# Side-chain substitutions in a minibinder against a Sulfurimonas beta-lactamase

A helical glycine marked the binding site on this Sulfurimonas beta-lactamase, leaving bare backbone on a surface otherwise rich in aromatic residues and lysines. A 67-residue minibinder was modelled against this site and varied by a script, each variant being built on the running best and compared with it. All structures and outcomes were computed predictions, not assay measurements.

Target sequence: MRKIIYILSIMLFTTAHAYNMEDFEFYTEACKRNDYVSCSHLAIIYEENIIVKQDMKKAFNLYSKACGGDYAFACHNVAVTYSKSNNQALKDIALKFYDKACDGGYTESCIHLGRLHRDSHTLNRDYKKAKEYFAKACEGNNRLGCKEERILEESGY

Starting binder sequence: MKTTEEQFEEFAEENGEIIREEVKKLLKKNKIDVNLSDLDDDQIVVIMMAFSADLLDKMFEEYLEEQ

Modelled complex:
Amino acid sequence: MRKIIYILSIMLFTTAHAYNMEDFEFYTEACKRNDYVSCSHLAIIYEENIIVKQDMKKAFNLYSKACGGDYAFACHNVAVTYSKSNNQALKDIALKFYDKACDGGYTESCIHLGRLHRDSHTLNRDYKKAKEYFAKACEGNNRLGCKEERILEESGY
Amino acid sequence: MKTTEEQFEEFAEENGEIIREEVKKLLKKNKIDVNLSDLDDDQIVVIMMAFSADLLDKMFEEYLEEQ
């Protein structure tokens, strides 16, 4: 009895993010009505190749729609995708979508931009701007952002 | 009888230059100076959508009213 309950608990935990066909139908309809969080869920379903055939282009279009509705997590995904492109214009545009995600409260994007301005030669290293992004992450309760902001403050930025 | 998806594809094809100009304006406002000439119209529409889904929807609704 207890082993079965334990195994079921582990299985439920490992499937806590599992989608089913009812979820797919719900998120499809909700996204049509501009529930932008639902568009992001639907994008994940198209990435997973479990319920429906994987369609990475459709997933990206759905993240882009969700980002256009100011869903910060989706903006981060758009930024990551463009940052990996071989096209320099898309890489430069990625910075805008990282910034949109950071402003929307997705603190991982704030950390990424902070590191980029601190470390990158391609952005004309700017410690003051890096501190500003780390401060945004700290305001969003990201402990790494608070630490990095303090380091730059103590260094005179 | 055209589906909404087919109507949107026609909208994007017929209004590609207008959408490109809107994306250029949004990028300039955000101080991003990039050359978009290497991007196809589908890529431009997706960038526009990521900036503002509402603005893109309004442009498409206006197109549908003219049909």

In the starting model, Ala50 in the binder's second helix and Ala53 in its third formed backbone-to-backbone hydrogen bonds with that glycine, target Gly68. The backbones of binder Ala50 and Phe51 also bonded to target Lys100. The binder's first helix and the following loop covered target Ala89, Leu90, Asp92, Ile93 and Lys96.

## E5F and I47L

With E5F and I47L, the binder was expected to bind less tightly, and the starting design remained the running best. Binder Ile47, in helix 2, had packed against target Tyr82, and leucine also reached Ile93 and Phe97. Position 5, in helix 1, made no stable contact as either glutamate or phenylalanine. The added hydrophobic packing did not explain the decline, which could not be assigned to either substitution alone.

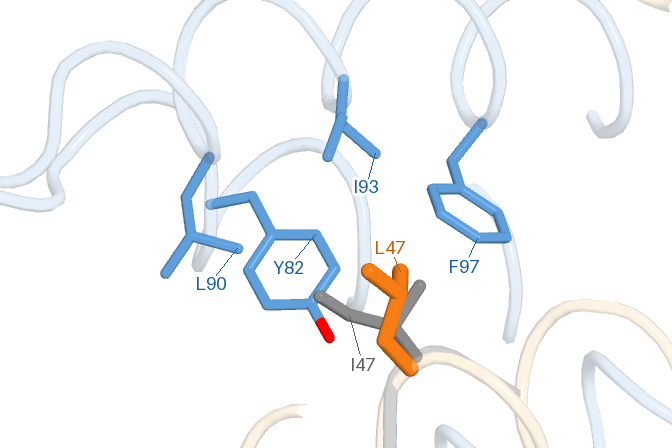
I47L is shown with the old side chain in gray, the new one in orange, and target Tyr82, Leu90, Ile93 and Phe97 in blue. Dashes in these pictures mark polar contacts in a single prediction; some don't hold up in repeat predictions, and the text doesn't count them.

## D38Y, A50I and D57L

D38Y, A50I and D57L amounted to a probable large impairment and were discarded. The variant could not be placed reliably on the target. Binder Ala50 had nestled against target Ser64 and Phe97, where a branched isoleucine may not have fitted. However, D57L also removed the carboxylate that bonded to target Asn34, and D38Y put a ring in the loop near target Asn87, so the cause remained open.

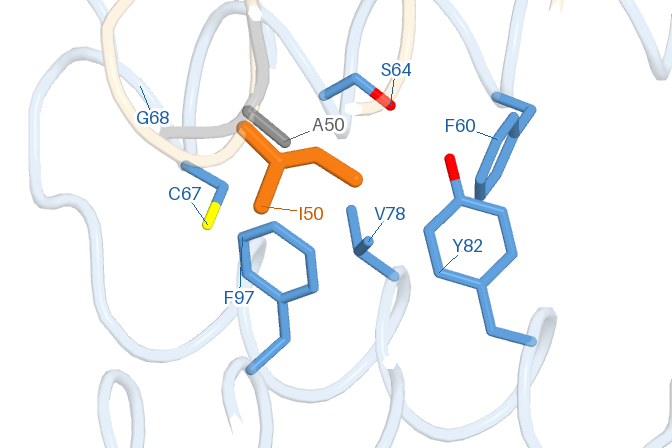
A50I, with the variant laid onto the earlier pose, is shown among target Phe60, Ser64, Gly68, Val78, Tyr82 and Phe97.

## N30G and D57S

N30G and D57S rendered the binder far less potent in the prediction and were not kept. No dependable binding arrangement emerged. Binder Asn30, in helix 1, had packed against and hydrogen-bonded to target Lys96, while Asp57, in helix 3, had bonded to target Asn34. Glycine has no side chain and tends to destabilize helices, and serine is shorter than aspartate, so both anchors may have been compromised.

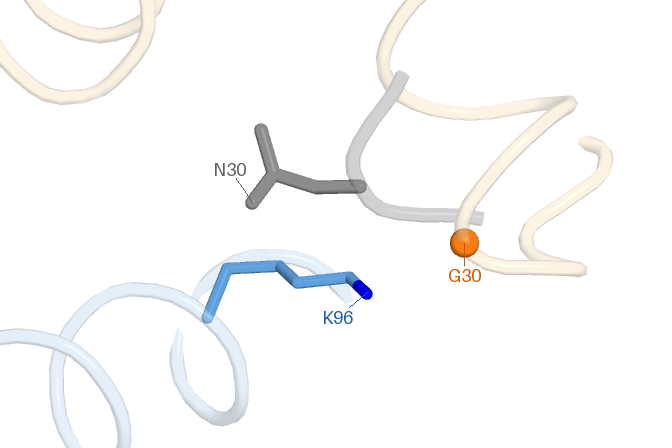
N30G is shown beside target Lys96.

## N30G and S52A

In the computational screen, N30G with S52A was predicted to weaken binding greatly, and the running best stood. The binder's position was again unresolved. Binder Ser52, in the turn between helices 2 and 3, had only grazed target Gly68. The recurrence of N30G suggested that Asn30 mattered, through its Lys96 contact or the stability of its helix, although that substitution was never examined alone.

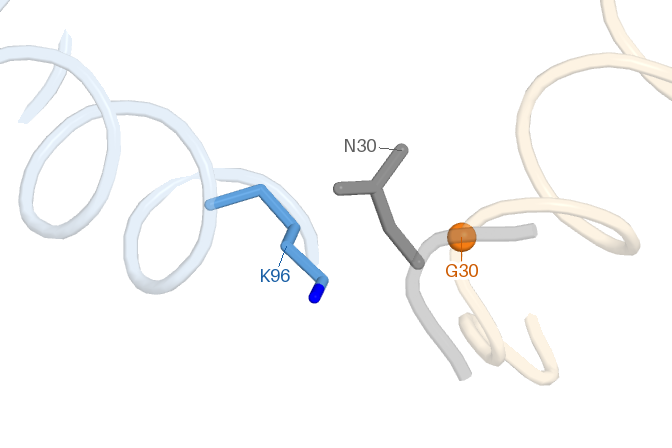
The N30G substitution is drawn with target Lys96.

## N30Y and V34F

If tested, the N30Y and V34F variant would be expected to fall far behind the running best, and it was dropped. Binder Tyr30 still lay against target Lys96 but lacked the hydrogen bond. In the binder's loop, Phe34 retained valine's contacts with target Asp92 and Ile93 but lost Ala89, while binder Met49 gained a contact with target Asn61. The aromatic rings may have fitted this edge of the site less closely than the compact originals.

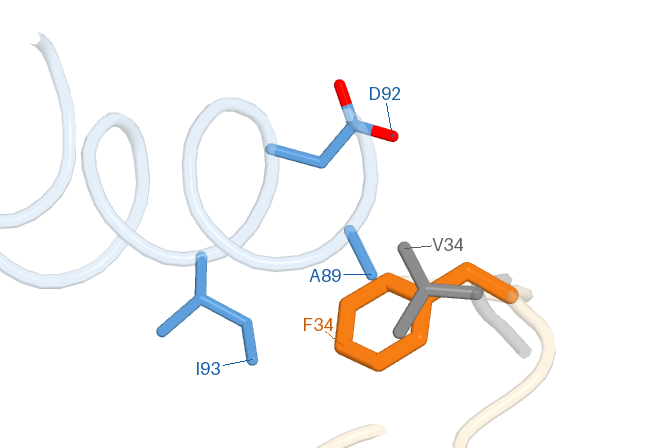
V34F is shown with target Ala89, Asp92 and Ile93.

## D38I and A53K

With D38I and A53K, the binder was expected to bind much less tightly, and neither was retained. Binder Ala53 had rested on target Tyr36 and Gly68 and bonded to the glycine backbone, whereas Lys53 held no stable contact. Binder Ile38 merely brushed target Asn87 and Leu90.

Packing shifted elsewhere too: binder Val34 left target Asp92 and Ile93, and binder Ile47 left Tyr82, although binder Ile32, Val46 and Phe51 found new contacts. A long, charged side chain at so close an approach plausibly displaced the binder.

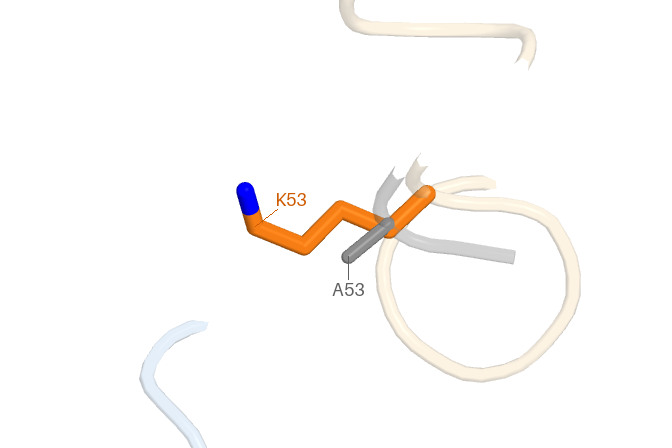
A53K is shown with the old binder laid onto the new pose and no target residue near enough to be drawn.

## Q43E, I47L and M49L

Q43E, I47L and M49L were a probable improvement, and this variant became the running best. All three lay in helix 2. Binder Leu47 again extended from target Tyr82 to Ile93 and Phe97, a nonpolar patch suited to an aliphatic side chain. Leu49 preserved methionine's packing against target Ser64 and Lys65, and Glu43 gave up glutamine's marginal contact with target Tyr82 and Leu90.

Broader packing at position 47 may have contributed, but the same contacts had accompanied a decline alongside E5F. The gain could therefore be credited only to the combination.

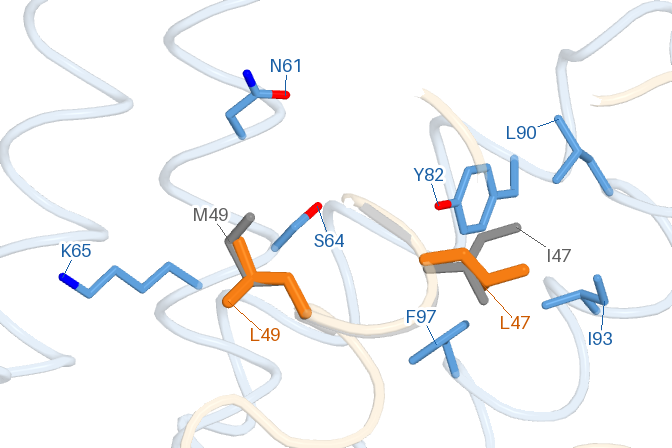
M49L and I47L are shown with target Ser64, Lys65, Tyr82, Ile93 and Phe97.

## E5F, E17P and V46F

E5F, E17P and V46F rendered the modelled binder far less potent and were rejected. Binder Val46 had contacted target Phe60, and phenylalanine added Lys57 and Asn61. Binder Phe5 reached target Lys58, and binder Asp42 formed a salt bridge with target Lys57.

Against these gains, the backbone hydrogen bonds from binder Phe51 to target Lys100 and from binder Ala53 to target Gly68 disappeared. Pro17 made no lasting contact but may have distorted helix 1, since proline lacks the amide hydrogen that a helix uses.

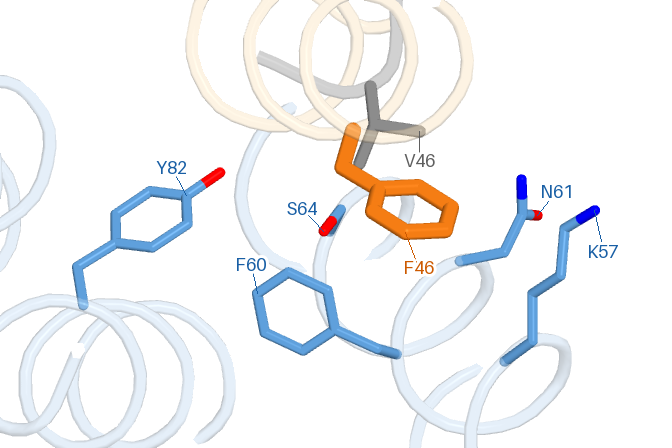
V46F is shown with target Lys57, Phe60, Asn61, Ser64 and Tyr82.

## L27Y and L39V

L27Y with L39V was predicted to weaken binding greatly and was not carried forward. Binder Tyr27, in helix 1, still met target Ile93, and Val39, in the loop, still met target Leu90. However, binder Asn30 lost both its packing and its hydrogen bond with target Lys96, and Val34 lost target Ala89. New contacts from binder Glu43 to target Tyr82 and Leu90 did not compensate. Replacing the leucines with larger and smaller residues may have pushed their neighbors out of register.

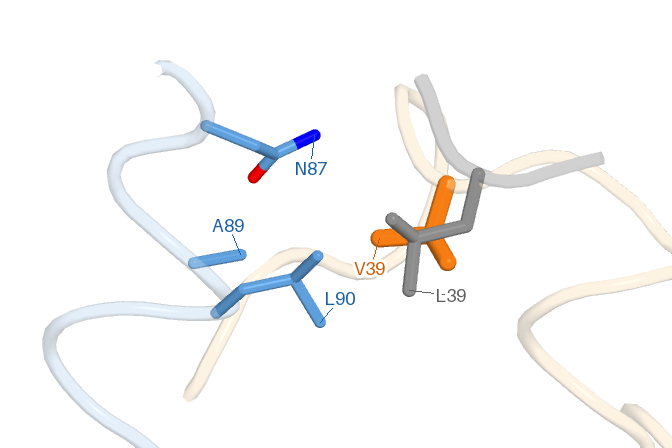
L39V is shown with target Asn87, Ala89 and Leu90.

## I32Y, D38N and A50Y

In a test, the I32Y, D38N and A50Y variant would be expected to trail the running best by a wide margin, and it was set aside. No credible complex was obtained. In the binder's loop, Ile32 had lain along target Lys96, and Asp38 had skimmed Asn87. Tyrosine in the confined space of binder Ala50 seemed the likeliest obstacle, consistent with the A50I variant, though the loop substitutions could have contributed.

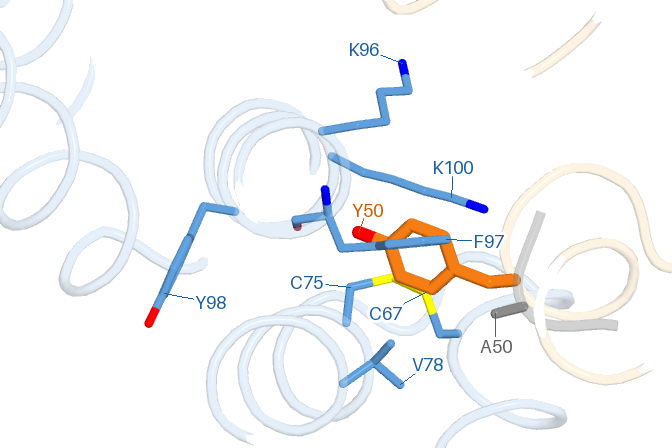
A50Y, with the variant laid onto the earlier pose, is shown among target Cys67, Cys75, Val78, Phe97 and Lys100.

## D42L and L56F

With D42L and L56F, the binder was expected to bind more tightly, and both joined the running best. Position 42, in helix 2, made only glancing contact with target Lys57 before and after. Position 56, in helix 3, had no persistent contact in either form. The contacts did not explain the gain. Leucine favors helices more than aspartate does, and phenylalanine might have improved the binder's internal packing, but both explanations were conjectural.

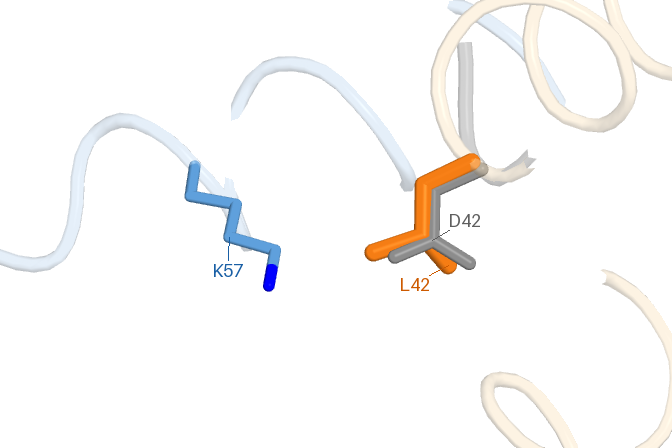
D42L is shown beside target Lys57.

## L49N and A50Q

L49N and A50Q represented a probable severe impairment and were discarded. The prediction gave no trustworthy placement. Binder Leu49 had covered target Ser64 and Lys65, next to the close approach of Ala50 to target Gly68 and Phe97. Asparagine offered less nonpolar surface, and glutamine added length and polarity where a methyl group had sufficed. Either could have unseated the end of helix 2.

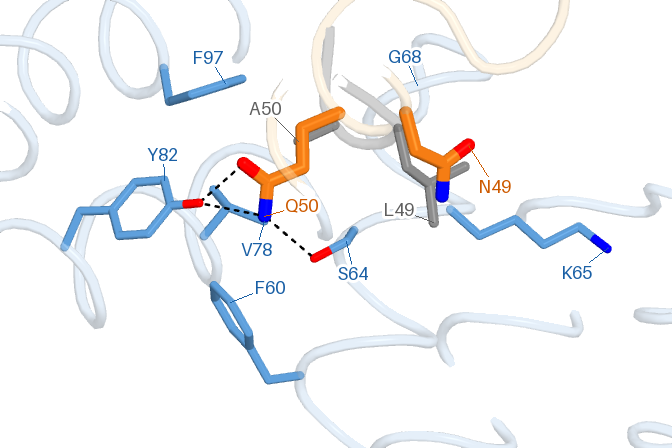
A50Q and L49N are shown with target Ser64, Lys65, Gly68, Val78, Tyr82 and Phe97.

## E5F, I32V and V46F

E5F, I32V and V46F rendered the binder less potent by prediction, leaving the running best unchanged. Binder Phe5 packed against target Lys57 and Asn61, and Phe46 added Asn61 to the existing Phe60 contact. Binder Val32 stayed on target Lys96, while the hydrogen bond between that lysine and binder Asn30 shifted to one involving backbone. The new aromatic contacts were with polar residues and may have offered little hydrophobic benefit.

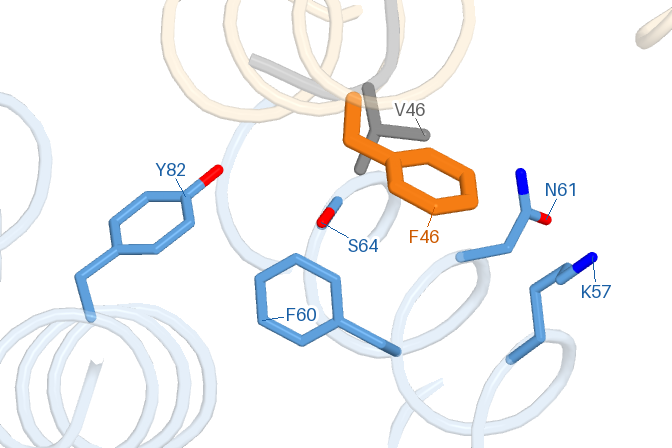
V46F is drawn among target Lys57, Phe60, Asn61, Ser64 and Tyr82.

## D38G and V46F

The screen predicted weaker binding for D38G with V46F, and the pair was not adopted. Binder Gly38 remained at the fringe of target Asn87, as aspartate had, and Phe46 spread from target Phe60 onto Lys57 and Asn61. A larger footprint at position 46 again came without a net benefit, although glycine might also have loosened the loop.

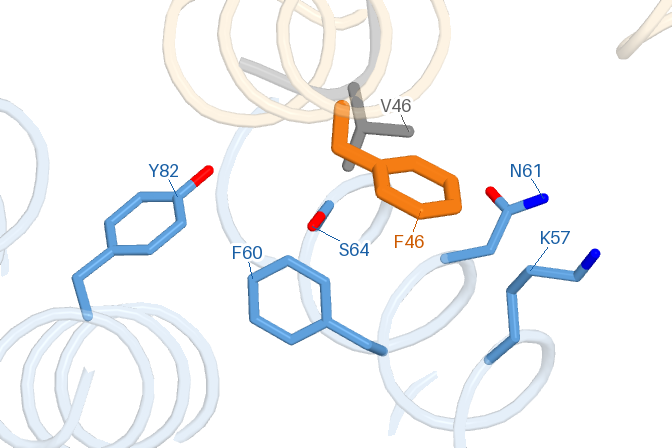
V46F is shown near target Lys57, Phe60 and Asn61.

## L42V, A50M and A53V

If assayed, the L42V, A50M and A53V variant would be expected to finish far behind the running best, and it was rejected. Its position on the target could not be established. Binder Leu42 had scarcely touched target Lys57, but both alanines had bonded to the Gly68 backbone. Enlarging them plausibly prevented that approach, and the beta-branched valines may also have weakened their helices.

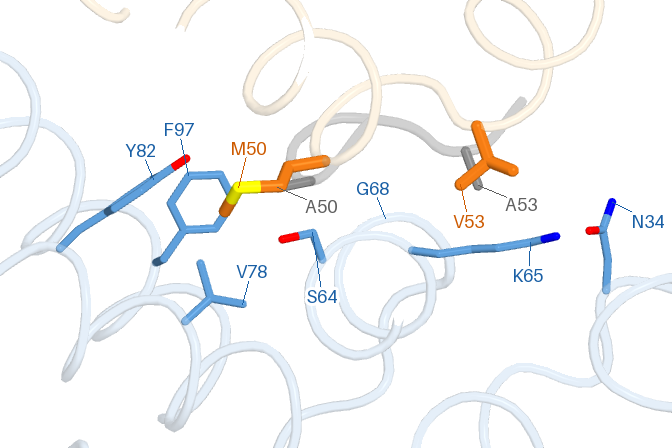
A50M and A53V are shown with target Asn34, Ser64, Lys65, Gly68 and Phe97.

## E9M, L49Y and A53V

With E9M, L49Y and A53V, the binder was expected to bind much less tightly, and none was kept. Binder Val53 preserved alanine's packing against target Tyr36 and Gly68 and its backbone hydrogen bond, so valine could be accommodated there. Nearby, however, binder Asp57 lost its bond to target Asn34, and Tyr49 kept target Lys65 but lost Ser64.

Met9, in helix 1, lacked glutamate's faint contact with target Lys57, while binder Ile32 gained target Ile93. Added bulk at positions 49 and 53 may have shifted helix 3, but neither effect was isolated.

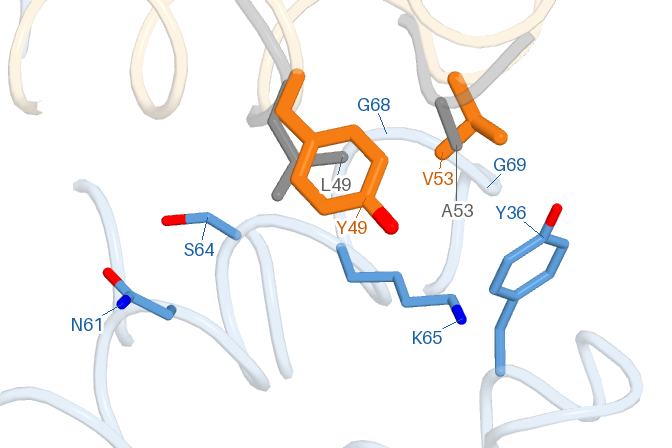
A53V and L49Y are shown with target Tyr36, Asn61, Ser64, Lys65, Gly68 and Gly69.

## V46F and S52N

V46F with S52N was a probable impairment and was not retained. Binder Phe46 again reached beyond target Phe60 to Lys57 and Asn61, and Asn52, like serine, only grazed target Gly68. Relative to the running best, binder Leu42 gained packing against target Lys57, and Asp54 gained a hydrogen bond to target Tyr36. These additions did not account for the decline, though its recurrence with V46F suggested that valine suited the position better.

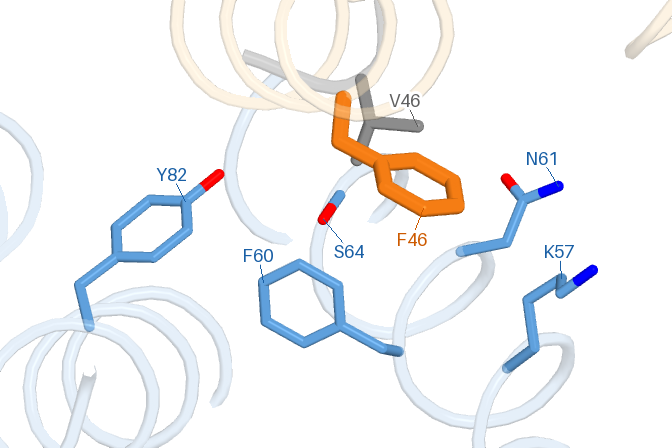
V46F is shown alongside target Lys57, Phe60, Asn61, Ser64 and Tyr82.

## The final design and the preferences of the site

The best design overall carried D42L, Q43E, I47L, M49L and L56F. It was predicted to bind far better than the starting design, and its interface was modelled with confidence.

Final binder sequence: MKTTEEQFEEFAEENGEIIREEVKKLLKKNKIDVNLSDLDDLEIVVLMLAFSADLFDKMFEEYLEEQ

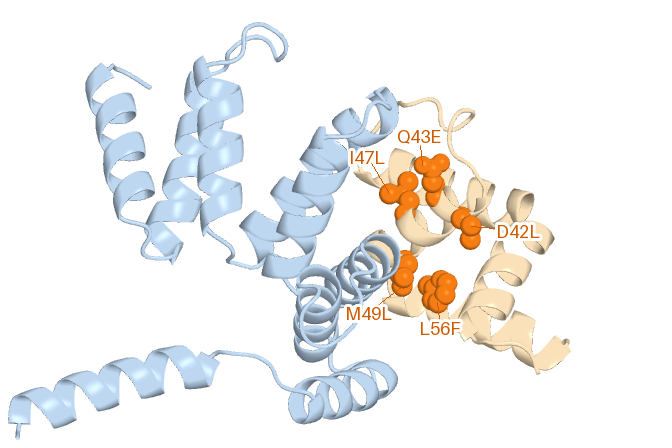
The final complex is shown with the target in pale blue, the binder in pale orange, and side chains that differ from the start as orange spheres.

The predictions favored a binder whose backbone could lie close to target Gly68 and Lys100. Binder Ala50 and Ala53 made that approach, with Phe51 resting on target Phe97. Every variant that enlarged either alanine fared far worse, and none with a larger residue at position 50 could be placed reliably, although all carried other substitutions.

Around this center, the predictions favored medium-sized aliphatic side chains: binder Leu47 against target Tyr82, Ile93 and Phe97, Leu49 against Ser64 and Lys65, and Val46 against Phe60. Binder Leu27, Ile32, Val34 and Leu39 likewise covered the target helix from Ala89 to Lys96. Short polar side chains supplied the flanking hydrogen bonds, from binder Asn30 to target Lys96 and from binder Asp57 to target Asn34. Binder Leu42 and Phe56 were favored as a pair despite having little or no target contact.

The predictions disfavored variants that crowded the alanines, removed the flanking hydrogen bonds, put glycine or proline into helix 1, or placed aromatic rings at binder positions 5, 27, 34, 46 or 49, even when a ring touched more of the target.